The target is the bacterial flagellar protein FliS: MNIAFARNEYTNTKTNSLSSKAENFEAISFALDQLLNSMQGLRETSDIEQKDSCFEKSLTSIYFLQKCLDFEAGGELAKNLFRVYEFSRQAVLDFVLREKGSENMDKSIEYVTLIKEGWTEIESSL

The starting binder is a nanobody, numbered sequentially along its chain: QVQLQESGGGLVQAGGSLRLSCAASGSISDDDVAGWYRQAPGKQREFVAISYRGLTKDAGSVKGRFTISRDNAKNTVYLQMNSLEPEDTAVYYCNVKDGINMYWGQGTQVTVSA

All structures here are computed, and each ranking reflects a predicted interface, with no affinity measured.

Y52F, in the nanobody's CDR2, ranks worse than the parent sequence. The tyrosine hydrogen-bonds to target Q90 and lies against L93 and L97, whereas the phenylalanine design has no reliable pose. Only the hydroxyl is removed, which suggests that a purely nonpolar ring is a poor match for this partly polar patch.

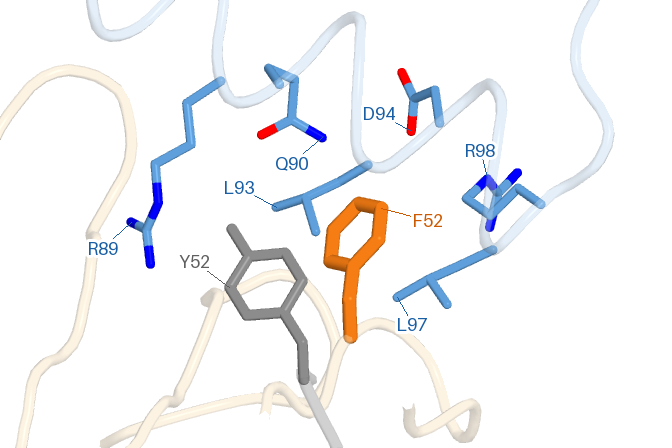
Y52F near target Q90, L93 and L97, with the old side chain gray, the new one orange and target residues blue. Dashes in these pictures mark polar contacts in a single prediction; the text follows the consensus of the predictions, so the two can differ.

With Y52I, the design ranks lower, and its placement on FliS is uncertain. Isoleucine is hydrophobic, but it cannot hydrogen-bond to target Q90 and probably covers the two leucines less well than a flat ring.

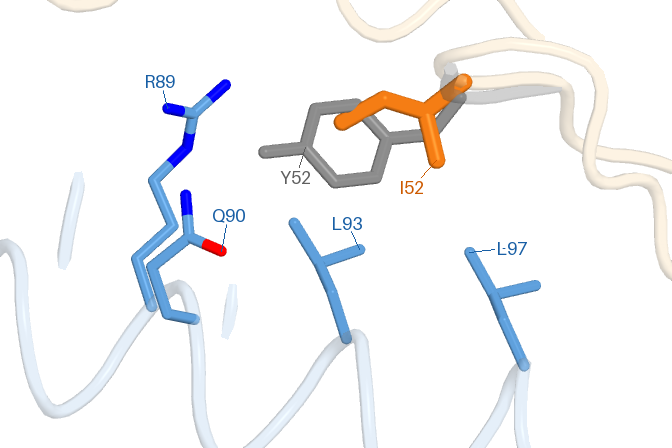
Y52I laid onto the parent pose, beside target Q90, L93 and L97.

I50F, also in CDR2, ranks worse. In the parent sequence, I50 rests against target F55; with the mutation, no dependable complex emerges. Two aromatic rings can pair well, but the space here may suit a smaller aliphatic side chain.

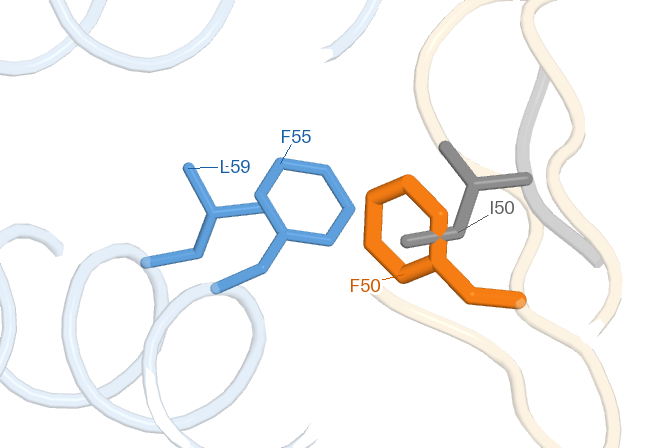
I50F beside target F55 and L59.

The CDR2 mutation R53K leaves the ranking about level. The arginine has no consistent target contact, while the lysine lies against target R98 in a shifted pose. Binder F47 gains target L59, binder W104 gains target Y63, and binder K97 forms a salt bridge with target E86. The hydrogen bond from the binder's G60 backbone to target D52 is lost. These changes seem to cancel, and the parent sequence stays.

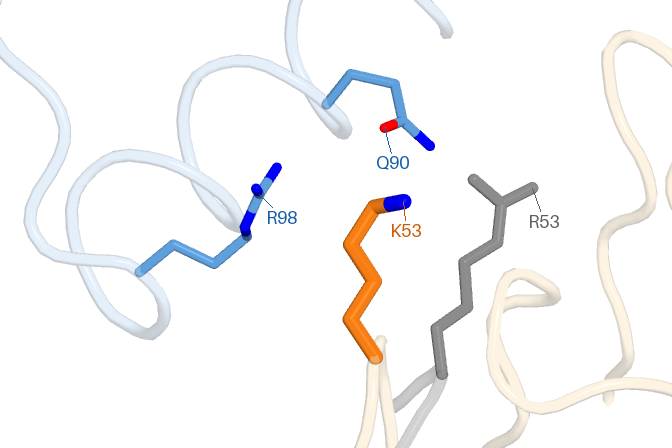
R53K near target Q90 and R98.

Y52V ranks below the parent sequence and yields no trustworthy pose. Valine is probably too short to replace the ring against target L93 and L97, and it offers Q90 no polar partner.

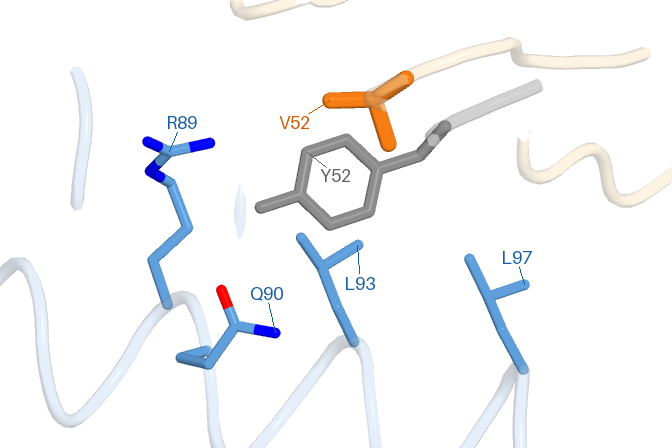
Y52V beside target Q90, L93 and L97.

For I50K, the ranking is far worse. The isoleucine's contact with target F55 gives way to an unsettled complex. Burying a charge at a hydrophobic contact is a likely cost, even with the acidic target D52 nearby.

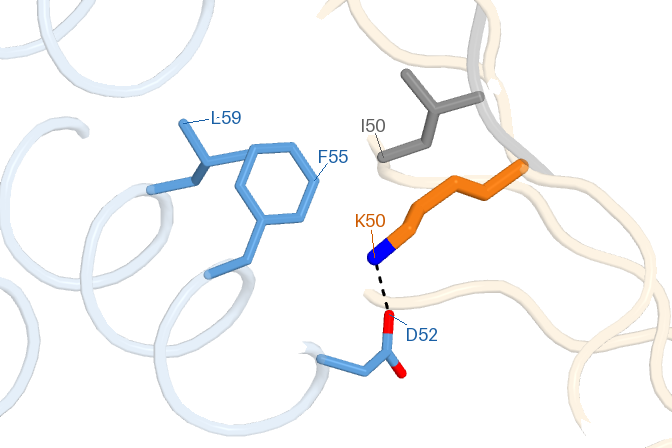
I50K near target D52, F55 and L59.

Together, Y52K, L55I and G99R rank far lower. In the parent sequence, binder L55 in CDR2 lies against target L97 and R98, and G99 in CDR3 has no regular partner. The new design lacks a credible pose. Losing the ring at 52 is a plausible contributor, given the single mutations there, but the three effects cannot be separated.

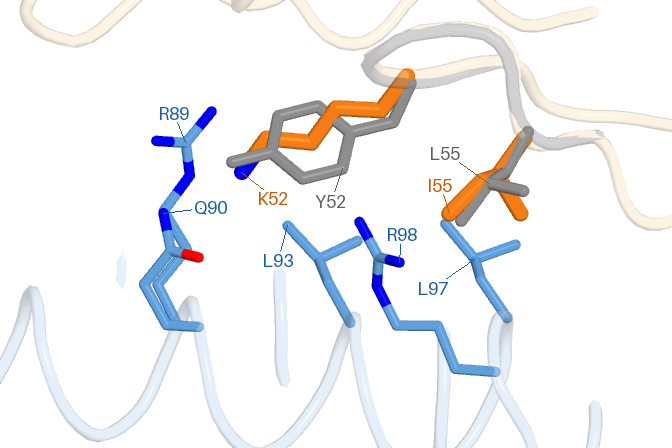
Y52K and L55I laid onto the parent pose, near target Q90, L93, L97 and R98.

I100P, in CDR3, ranks worse. The isoleucine sits against target Q66 and F82, and the proline design cannot be placed with confidence. Proline restricts the backbone and has little reach, so it may distort the loop or fall short of F82.

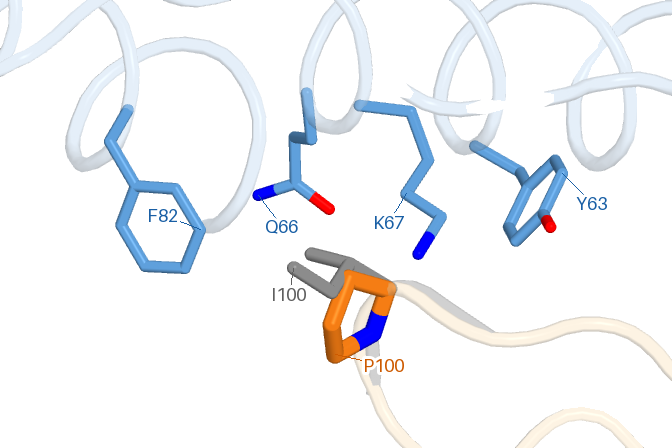
I100P laid onto the parent pose, near target Q66 and F82.

A lower ranking follows R53I, with no well-defined pose. Binder R53 has no lasting target contact, so the contacts do not explain this. Since lysine is tolerated, the position may prefer a long, polar side chain to a branched hydrophobic one.

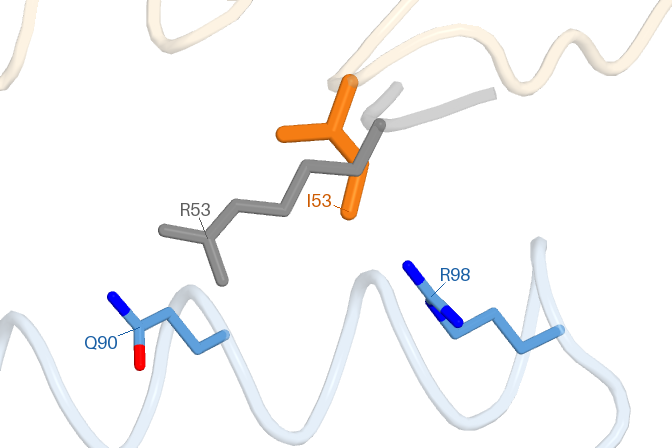
R53I near target Q90 and R98.

L55T ranks about the same as the parent sequence and is not kept. The leucine's packing against target L97 and R98 dwindles to a light touch with threonine. A large hydrophobic side chain therefore seems dispensable at binder position 55.

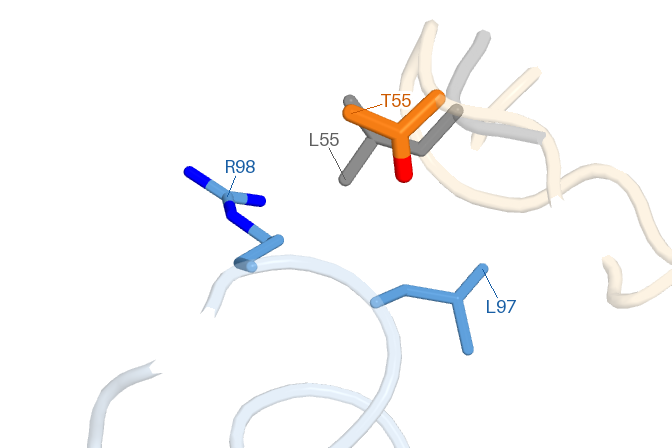
L55T beside target L97 and R98.

I100R ranks better and becomes the parent sequence. Where the isoleucine meets both target Q66 and F82, the arginine keeps only F82. Its long chain and flat, charged tip can lie against an aromatic ring while staying partly in water, which may suit this spot, though the contacts alone do not account for the gain.

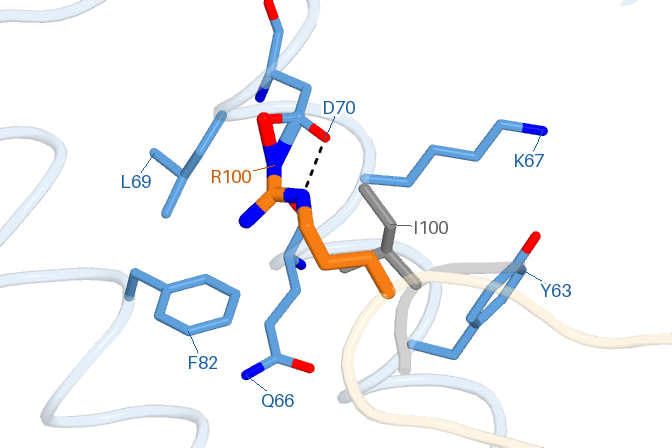
I100R near target Q66, D70 and F82.

The combination of Y52V, L55G and G99F ranks lower. The pose moves: binder position 52 leaves target L93 and L97 and just grazes L59 and Y63, while position 55 loses its contacts. Binder G99 only brushes target Q66 and F82, whereas F99 settles against target F30, A31, S61 and F64. Binder K57 gains target L97, but binder V33, F47 and R100 lose target L93, F55 and F82, respectively. The new aromatic contacts apparently do not make up for the packing given up.

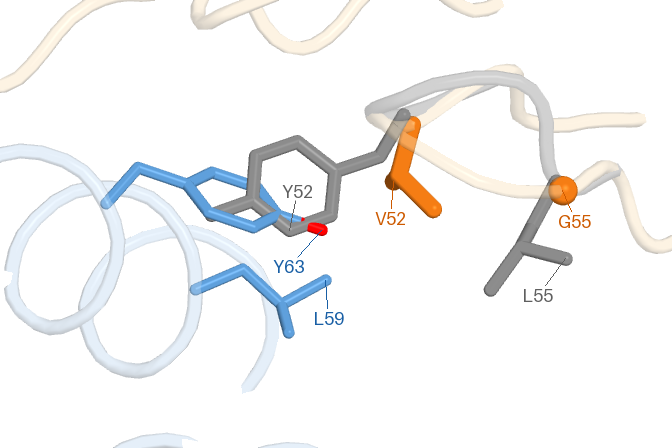
Y52V and L55G near target L59 and Y63, with the parent binder laid onto the new pose.

With N101Y in CDR3, the design ranks worse. Neither asparagine nor tyrosine keeps a steady contact with FliS, so the interface offers no clear explanation. The added ring finds no surface to bury itself against.

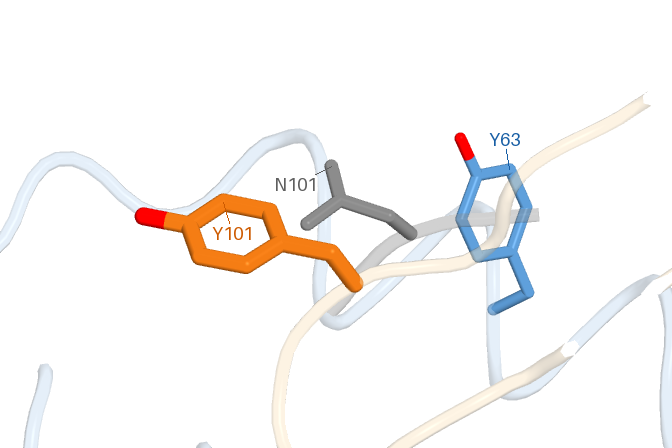
N101Y near target Y63.

K97W, in CDR3, ranks far higher and is carried forward. The lysine has no persistent partner in the parent pose, while the tryptophan packs against target L59, I62, Y63 and R89. Binder K57 also picks up target L97. The broad indole ring probably fills an unused hydrophobic patch, with the long side chain of R89 offering further surface. This single mutation turns an idle position into a major contact.

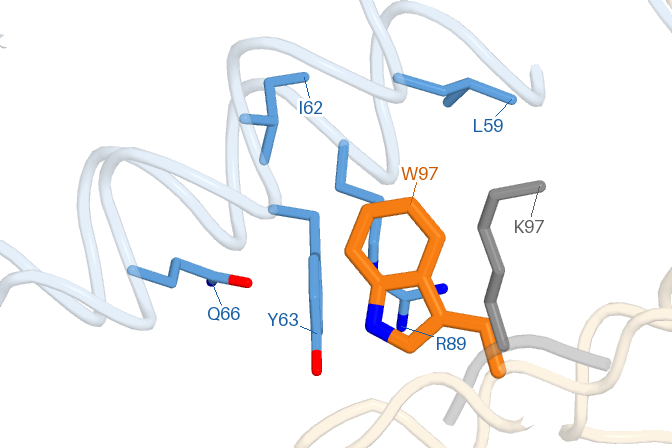
K97W among target L59, I62, Y63 and R89.

Y52W, L55A and N101D together rank better, giving a new parent sequence. In the preceding design, binder Y52 packs against target L93 and L97, without its original hydrogen bond; W52 spreads across Q90, L93, D94 and R98. Binder A55 keeps the leucine's contacts with target L97 and R98 despite its size. Binder N101 only skims target Y63, whereas D101 forms a salt bridge with target K67. Wider aromatic coverage and the charge pair could both help, but none of these mutations is tested alone.

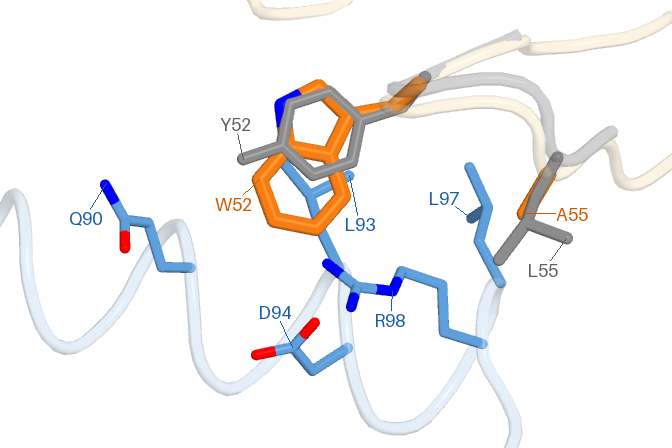
Y52W and L55A beside target Q90, L93, D94, L97 and R98.

W52Y, W97Y and D98R, made together, rank worse and are not kept. Binder Y52 retains target L93 and R98 but gives up Q90 and D94, and binder Y97 retains target L59, Y63 and R89 but loses I62. Binder position 98 has no stable contact as either aspartate or arginine. Binder R100 gains packing against target Q66 and hydrogen bonds to the backbone of Q66 and K67. Meanwhile, binder K57 loses target L97, and the M102 backbone loses its hydrogen bond to target Y63. The smaller rings may cover too little surface, although the added charge could also matter.

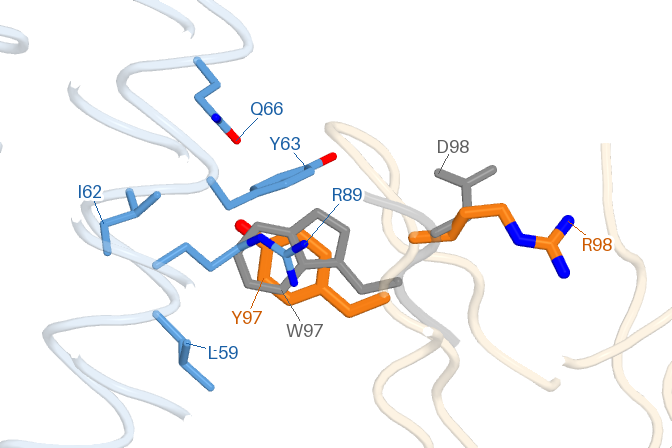
W97Y and D98R near target L59, I62, Y63, Q66 and R89.

The best design carries Y52W, L55A, K97W, I100R and N101D. It ranks far better than the starting nanobody and has a confident predicted interface: QVQLQESGGGLVQAGGSLRLSCAASGSISDDDVAGWYRQAPGKQREFVAISWRGATKDAGSVKGRFTISRDNAKNTVYLQMNSLEPEDTAVYYCNVWDGRDMYWGQGTQVTVSA

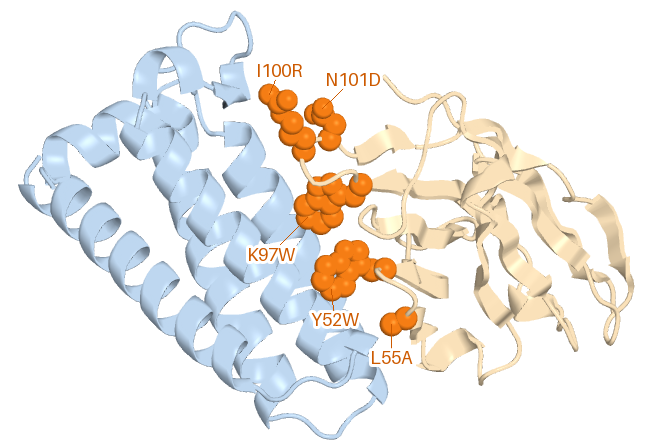
The final complex, with FliS pale blue, the nanobody pale orange and the mutated side chains as orange spheres.

Against this helical face of FliS, the predictions favor large aromatic side chains at two binder positions. Tryptophan at 97, over target L59, I62, Y63 and R89, has the clearest support. Tryptophan at 52 covers target Q90, L93, D94 and R98, though its benefit is seen only in combination. Around them, binder F47 and the aliphatic I50 rest on target F55, V33 on target L93, and M102 on target Y63.

The favored design also pairs charges, binder K57 with target D52 and binder D101 with target K67, and keeps backbone hydrogen bonds from F47, G60 and M102. Arginine is preferred at binder position 100, although it has no steady contact in the final complex. Position 55 can be small, and position 53 accepts arginine or lysine despite the like charge of target R98 nearby.

The predictions disfavor phenylalanine or small aliphatic residues at binder position 52, phenylalanine or lysine at 50, isoleucine at 53, proline at 100 and tyrosine at 101. Added bulk is favored where it meets target surface while leaving the existing contacts in place.